Biochemist: The target is a Dabb family protein from Clostridioides mangenotii: MLSVNINARGGTMVRHVVFWNFDEKASTEEKFISSKKIKVDLENLGKIVNGVIEIKVSINPLSSSNVDIMLDSLFESEEDLINYQNHPEHKKIGEYVKSLMCSRKCFDSKE

The starting binder is a nanobody: QVQLVETGGGLVQPGGSLRLSCTASGFTFRFYDMNWVRQAPGKGLEWLSLINGFRGYTSYADSVKGRFTISRDNAKNTLYLQMNSLQPDDTAVYFCARGIPLVFLFGVSGLDHWGQGTQVTVSS

Predicted starting complex, target first:
């Protein structure tokens, strides 16, 4: 079972992409300020958590977009993604984000 | 200049209620998380609660959850703390404090400006 040993060593990078939409009641000011807070907090958390290769939060969608915020992140392994998601600071950020959003879509893939 | 002024403190009997107010000026109030913190005699600072400026997301320390209610009126630049079922252990100076700009943090380490505080004394 050669593939099991590779996975146990964390050799396969994973990409984690999340899209959010704000609650329909959100004002332009709320969207602007909250988007900047979410970007700063998630990107800063990525700098202190092991196994995060990159995190980028995009907050300026073009009018052709049907989502408001995109997280695009790359991890050294699936285990590192799980550790990031279970980090206490990530859980706090997640509750804040959930209070603002009406939808969340997620796409995780092997790289 | 950022200013935060607390009012509404005083002497109350055990089991009683008080409502604190904090008037803010010198910044765009609705853009900031606002917080209450207290310091009992001879003790350190205890973070109590915060409220987000847009959706009113709130968080509470376990010591006050269910008894204290944070609220705000963005049109009046005013933060409130409704305190019910007060006990002698709630005796403290209560501070209004502003969250650090453009980040979401819990606890006293996330606060950049403080009011002068208002005394609450719970005693028979």
């Amino acid at each position: 079972m050669l593939s099991v040993n590779i996975n146990a060593r964390g050799g396969t990078m994973v990409r984690h992409v999340v899209f959010w939409n704000f609650d329909e009641k959100a004002s332009t000011e709320e969207k602007f300020i909250s988007s900047k807070k979410i970007k700063v907090d998630l990107e800063n958390l990525g700098k202190i958590v092991n196994g995060v290769i990159e995190i980028k939060v995009s907050i300026n969608p073009l009018s052709s977009s049907n989502v408001d915020i995109m997280l695009d992140s790359l991890f050294e392994s699936e285990e590192d993604l799980i550790n990031y998601q279970n980090h206490p600071e990530h859980k706090k950020i997640g509750e804040y984000v959930k209070s603002l959003m009406c939808s969340r879509k997620c796409f995780d893939s092997k790289e | 200049q950022v200013q935060l002024v607390e009012t509404g403190g005083g002497l109350v009997q055990p089991g009683g209620s008080l409502r604190l107010s904090c008037t803010a000026s010198g910044f765009t109030f609705r853009f900031y998380d606002m917080n209450w913190v207290r310091q009992a005699p001879g003790k350190g600072l205890e973070w109590l609660s915060l409220i987000n400026g847009f959706r009113g997301y709130t968080s509470y320390a376990d010591s006050v959850k269910g008894r204290f209610t944070i609220s705000r009126d963005n049109a009046k630049n005013t933060l409130y703390l409704q305190m019910n079922s007060l006990q002698p252990d709630d005796t403290a100076v209560y501070f209004c404090a502003r969250g650090i700009p453009l980040v979401f943090l819990f606890g006293v380490s996330g606060l950049d400006h403080w009011g002068q505080g208002t005394q609450v004394t719970v005693s028979s």

Numbering is sequential along each chain, with no antibody scheme. How does this design sit?

Structural biologist: It has no reliable placement on the target. All structures and binding effects here are computed predictions rather than measurements.

Biochemist: Are Tyr57Phe in the binder's CDR2 loop and Leu102Gly in CDR3 together favourable for binding?

Structural biologist: Yes, they are predicted to be favourable, and this variant becomes the running best. The binder now takes a defined position, with Phe57 against the target's Glu95, Tyr96 and Ser99, and Gly102 skimming its Lys36, Lys37, Val40 and Asp41. Shedding a hydroxyl may help the ring pack, and removing leucine may relieve crowding, but I cannot separate their contributions.

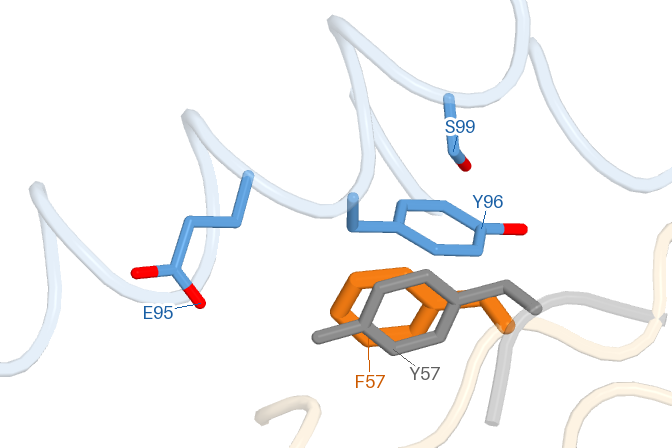
Tyr57Phe, with the old side chain in gray, the new in orange, and target Glu95, Tyr96 and Ser99 in blue. The close-ups each come from a single predicted structure, whose polar contacts are dashed; the text goes by what most predictions agree on, which may be fewer bonds.

Biochemist: Does Phe57Asn with Phe106Tyr give the target a stronger partner than the running best?

Structural biologist: No, a far weaker one in the prediction. Phe57 rests on the helix carrying target Tyr96, and Phe106 in CDR3 leans on target Lys92; the variant has no dependable pose. Both replacements are more polar, which may spoil that packing.

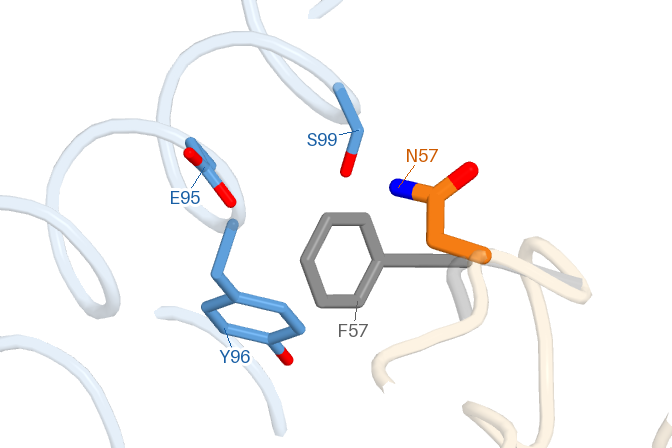
Phe57Asn, laid onto the earlier pose, beside target Glu95, Tyr96 and Ser99.

Biochemist: What's the binding verdict on Phe104Tyr with Leu105Asp, both in CDR3?

Structural biologist: Unfavourable, with much weaker binding expected. Phe104 makes a backbone hydrogen bond to target Asp41, and Leu105 lies against target Lys37 and Tyr96. The variant cannot be placed reliably, perhaps because aspartate puts a charge where a hydrophobic side chain fits, though the added hydroxyl could also matter.

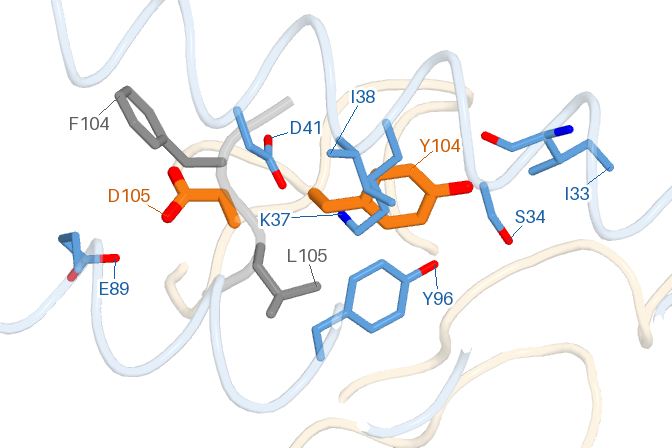
Phe104Tyr and Leu105Asp, overlaid on the earlier pose, near target Lys37, Asp41 and Tyr96.

Biochemist: What would you expect Arg55Lys with Gly102Ala to do to binding?

Structural biologist: Probably weaken it greatly. Arg55 in CDR2 packs against target Asp23 and Glu30 and forms salt bridges with both, while Gly102 only grazes the surface. With the substitutions, the pose becomes uncertain. Lysine keeps the charge but may not span two carboxylates as arginine's broad guanidinium group can.

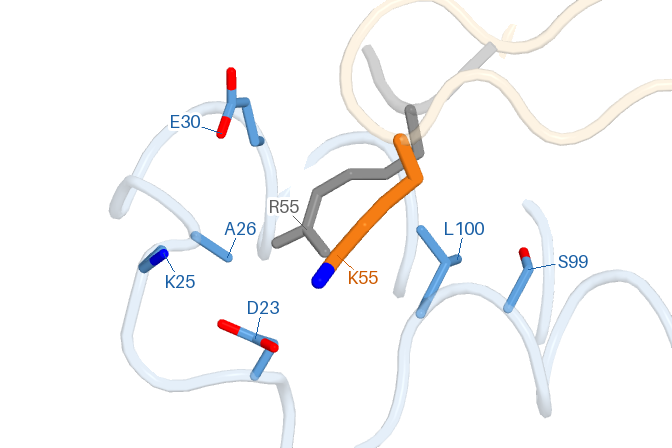
Arg55Lys beside target Asp23, Glu30, Ser99 and Leu100.

Biochemist: Explain what Gly102Asn with Leu105Asp does to binding.

Structural biologist: It severely impairs predicted binding. No clear arrangement replaces the light touch of Gly102 or the packing of Leu105 on target Lys37 and Tyr96. Aspartate at 105 again accompanies a large loss, possibly through repulsion from nearby target Asp41, but asparagine may contribute.

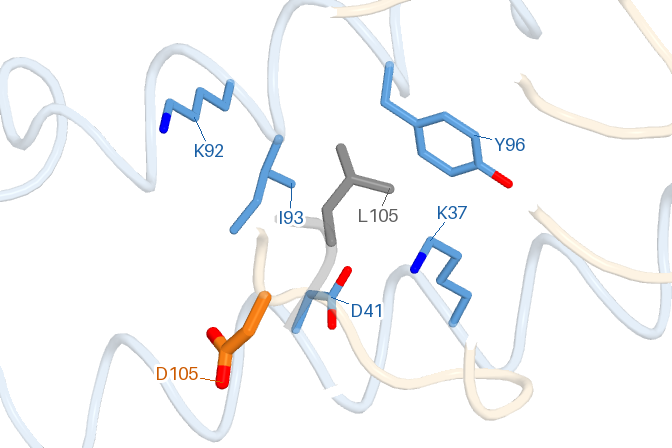
Leu105Asp, laid onto the earlier pose, among target Lys37, Asp41, Lys92 and Tyr96.

Biochemist: Would a variant with Phe31Asp and Val103Leu outcompete the running best?

Structural biologist: No, it is predicted to lose. Phe31 in CDR1 covers target Glu29 and Ile33, whereas Val103 in CDR3 only brushes target Lys37, Val40 and Asp41. The variant's position is unresolved. Aspartate would plausibly cover the isoleucine poorly and repel the glutamate, although the leucine's effect is unknown.

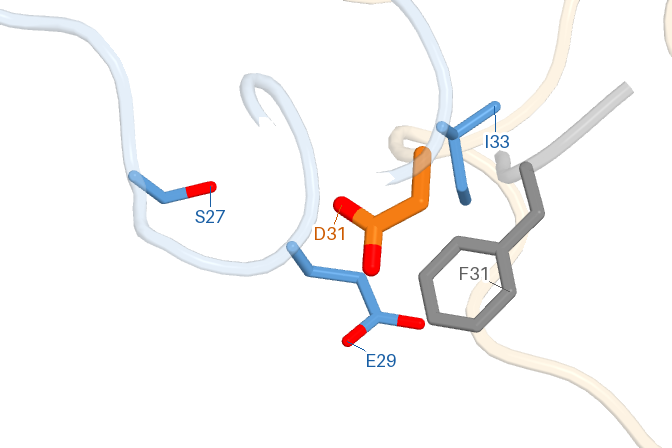
Phe31Asp beside target Ser27, Glu29 and Ile33.

Biochemist: Is Phe31Leu with Phe57Tyr a favourable change?

Structural biologist: No, it is modelled as strongly unfavourable. Both phenylalanines pack on target helices, and without them no convincing pose emerges. Leucine offers target Ile33 less surface, and tyrosine restores the starting hydroxyl near target Glu95, Tyr96 and Ser99. Either could be responsible.

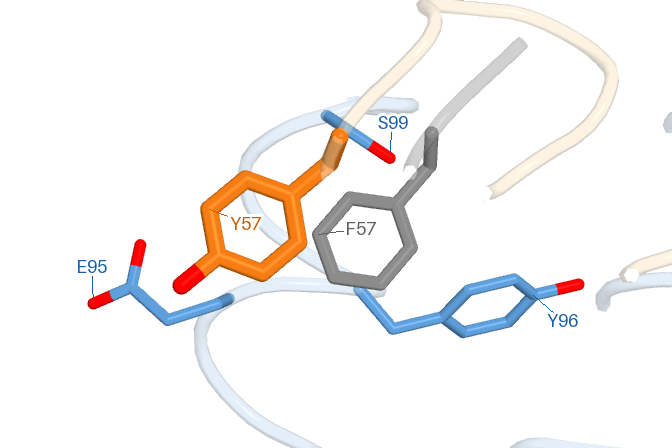
Phe57Tyr beside target Glu95, Tyr96 and Ser99.

Biochemist: Does Leu105Val alone give the target a stronger partner?

Structural biologist: No, a much weaker one is predicted. Leucine reaches target Lys37 and Tyr96, while with valine the binder has no settled placement. Valine is also hydrophobic, but is shorter and branches nearer the backbone, so reach and shape appear to matter here.

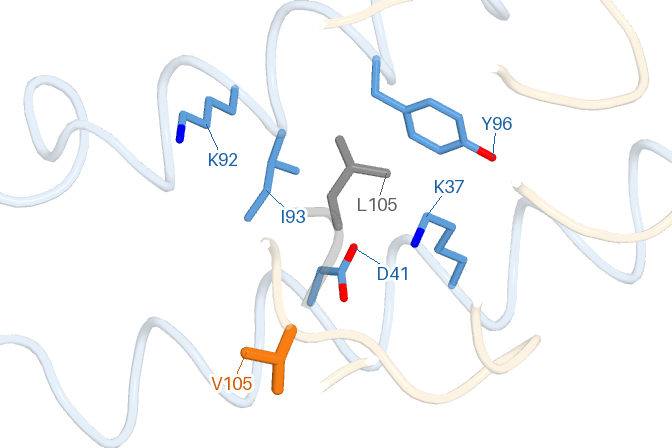
Leu105Val, overlaid on the earlier pose, near target Lys37, Lys92 and Tyr96.

Biochemist: What's the verdict on Pro101Leu with Gly102Ala, both in CDR3?

Structural biologist: Favourable, with stronger predicted binding, and both are carried forward. Pro101 has no consistent target contact, whereas Leu101 packs against target Ile33. Ala102, like glycine, touches only lightly, now at target Ile33, Lys36, Lys37 and Val40. The added hydrophobic contact is a plausible reason, though both substitutions could also reshape the loop.

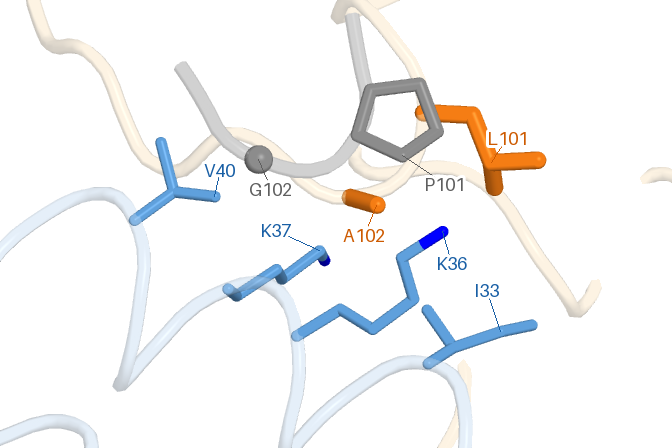
Pro101Leu and Gly102Ala beside target Ile33, Lys36, Lys37 and Val40.

Biochemist: What would you expect from Asn52Asp in CDR2?

Structural biologist: Stronger binding is expected, and it joins the running best. Either residue only grazes target Lys37 and Tyr96, but a negative charge may complement that lysine. Elsewhere, Arg55 gains a hydrogen bond to the backbone of target Ser99 and packing on target Leu100; it stops packing on target Asp23 but keeps the salt bridge. Phe104 gains packing on target Asp41.

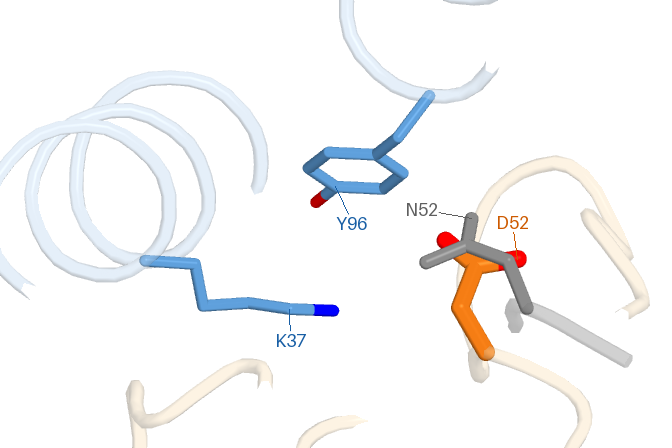
Asn52Asp beside target Lys37 and Tyr96.

Biochemist: Explain what Ala102Val does to binding.

Structural biologist: It leaves computed binding about unchanged, so alanine stays. In the running best, Ala102 now rests against target Lys36, and valine does the same. The extra methyl groups seem to fit without adding anything useful.

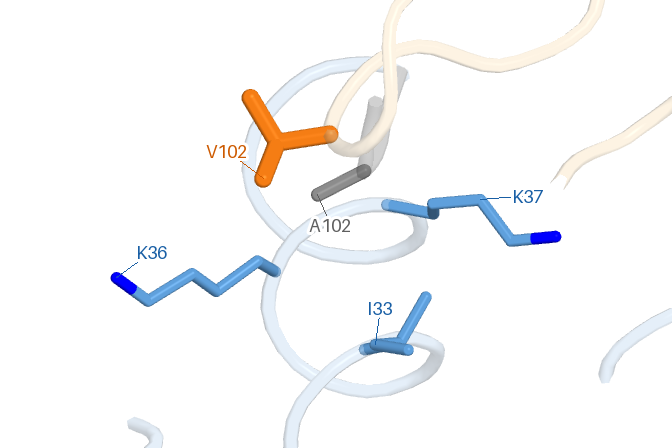
Ala102Val beside target Ile33, Lys36 and Lys37.

Biochemist: Would Arg55Lys with Phe104Met outcompete the running best?

Structural biologist: No, it is predicted to lose by a wide margin. Arg55 has its salt bridges and hydrogen bond, and Phe104 lies against target Lys37, Asp41 and Tyr96; the variant has no trustworthy pose. Lysine at 55 again comes under suspicion, but flexible methionine may also be a poor replacement for a flat ring.

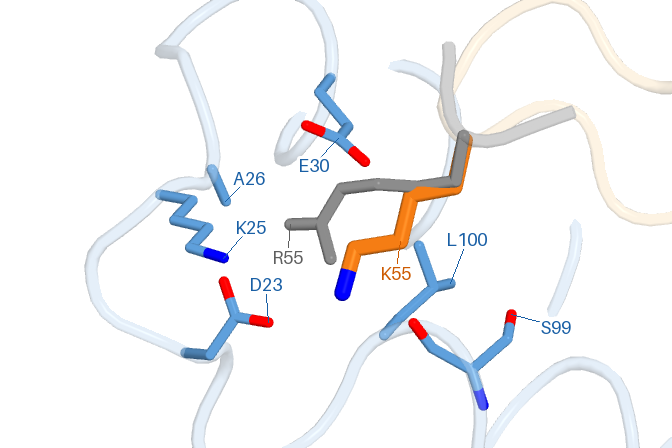
Arg55Lys, laid onto the earlier pose, near target Asp23, Glu30 and Ser99.

Biochemist: Is Phe104Asp with Phe106Gln favourable?

Structural biologist: No, the prediction is very unfavourable. Phe104 sits against target Lys37, Asp41 and Tyr96, and Phe106 against target Glu89 and Lys92. With both rings gone, the binder cannot be positioned with confidence. Aspartate at 104 may both sacrifice packing and repel target Asp41.

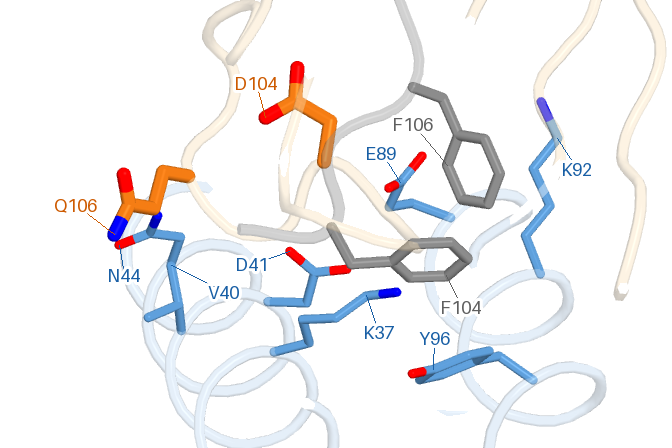
Phe104Asp and Phe106Gln, overlaid on the earlier pose, near target Lys37, Asp41, Glu89, Lys92 and Tyr96.

Biochemist: Does Arg30Tyr with Phe106Arg make a stronger partner?

Structural biologist: No, a far weaker one as modelled. Arg30 in CDR1 brushes target Glu29, and Phe106 packs on target Glu89 and Lys92, but neither replacement holds a lasting contact. Ala102 also loses its packing on target Lys36, and Phe104 on target Lys37 and Asp41, which suggests a wider loosening of CDR3.

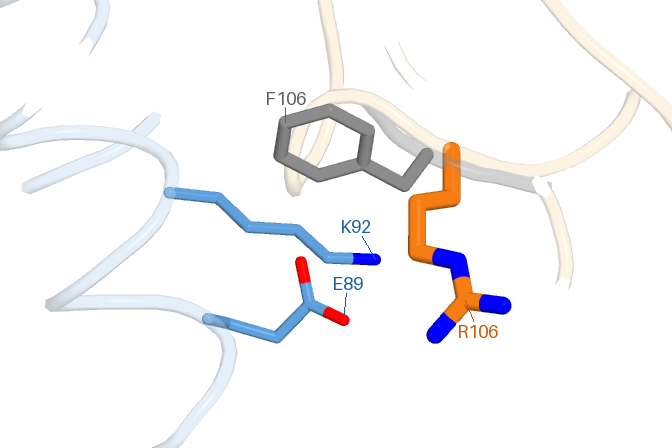
Phe106Arg beside target Glu89 and Lys92.

Biochemist: What's the verdict on Ala102Lys?

Structural biologist: Unfavourable, with weaker binding predicted. Lysine keeps alanine's packing on target Lys36 and adds target Phe32, so the contacts alone don't explain the loss. A positive charge near target Lys36 and Lys37 may cost more than the extra packing returns.

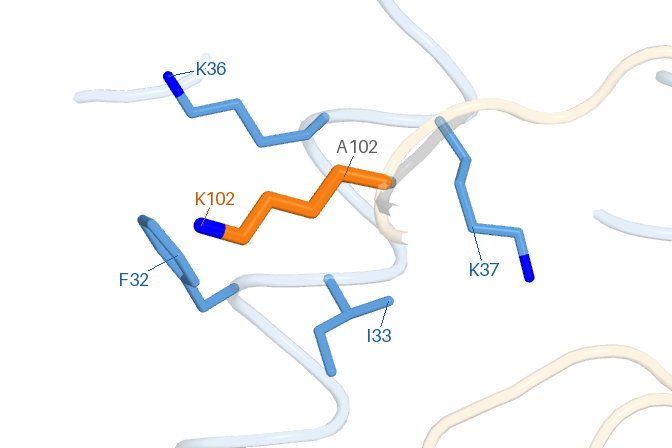
Ala102Lys beside target Phe32, Ile33, Lys36 and Lys37.

Biochemist: What would you expect Phe106Arg alone to do to binding?

Structural biologist: Probably strengthen it, according to the prediction, and it is carried forward. Arg106 gives up the ring's packing on target Glu89 and Lys92 and just reaches target Asn44. Meanwhile, Phe104 gains packing on target Lys92 and Ile93, and Leu105 on that same lysine, so the benefit may come from the neighbours settling in. The earlier loss therefore points to Arg30Tyr, by itself or in combination.

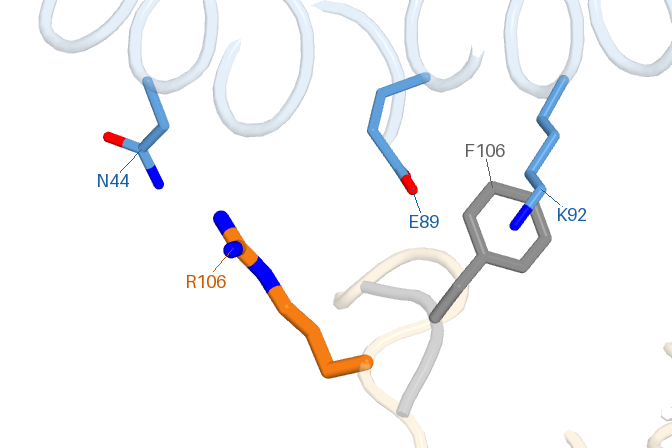
Phe106Arg beside target Asn44, Glu89 and Lys92.

Biochemist: Explain what Arg55Glu with Val103Asp does to binding.

Structural biologist: It greatly impairs modelled binding. Arg55 pairs with target Asp23 and Glu30, and Val103 lightly touches target Lys37; the variant has no reliable placement. Reversing the charge at 55 probably turns attraction into repulsion, though the aspartate may add to the damage.

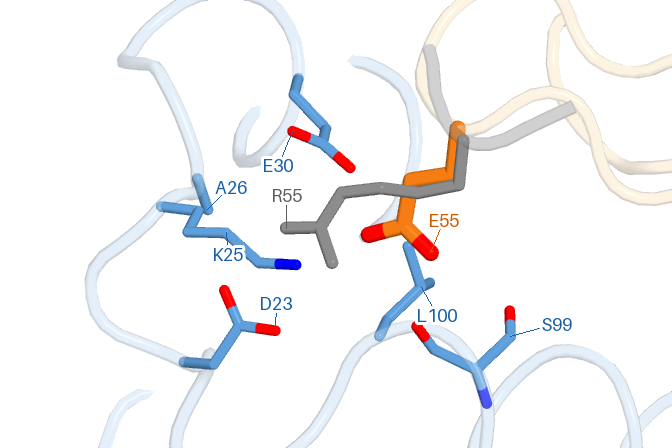
Arg55Glu, laid onto the earlier pose, near target Asp23, Lys25 and Glu30.

Biochemist: Which design is best overall?

Structural biologist: The one that differs from the start by Asn52Asp, Tyr57Phe, Pro101Leu, Leu102Ala and Phe106Arg. It has a confidently modelled interface and is predicted to bind far better than the starting design.

Its sequence is: QVQLVETGGGLVQPGGSLRLSCTASGFTFRFYDMNWVRQAPGKGLEWLSLIDGFRGFTSYADSVKGRFTISRDNAKNTLYLQMNSLQPDDTAVYFCARGILAVFLRGVSGLDHWGQGTQVTVSS

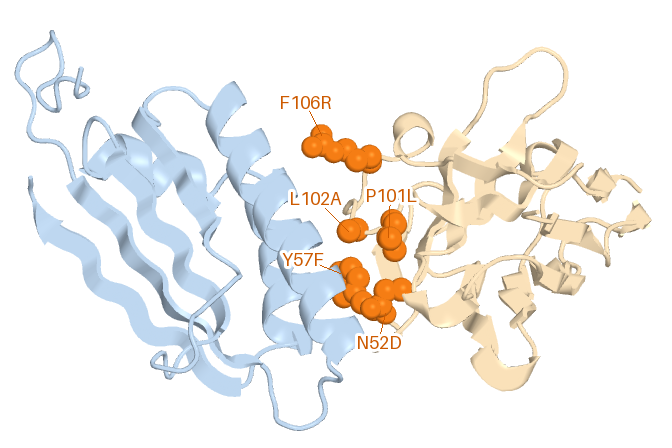
The whole final complex, with the target pale blue, the binder pale orange, and side chains that differ from the start as orange spheres.

Biochemist: What does this target want from a binder?

Structural biologist: The predictions favour hydrophobic packing along its helices. Binder Phe31, Phe54 and Leu101 gather around target Ile33, and Phe57 covers target Glu95 and Tyr96. Phe104 spans target Lys37, Asp41, Lys92, Ile93 and Tyr96, with Leu105 also on that Lys92.

They also favour complementary charges: Arg55 facing target Asp23 and Glu30, and binder Asp33 forming a salt bridge with target Lys37, with binder Asp52 nearby. Binder position 102 suits a small nonpolar residue such as alanine or valine, and 106 does better with arginine than phenylalanine, provided Arg30 is kept.

The clearest things to avoid are shortening Leu105 to valine and putting lysine at 102. On the less direct evidence of paired substitutions, the predictions also discourage replacing Arg55, polar groups at 57, and acidic residues at 31, 104 or 105.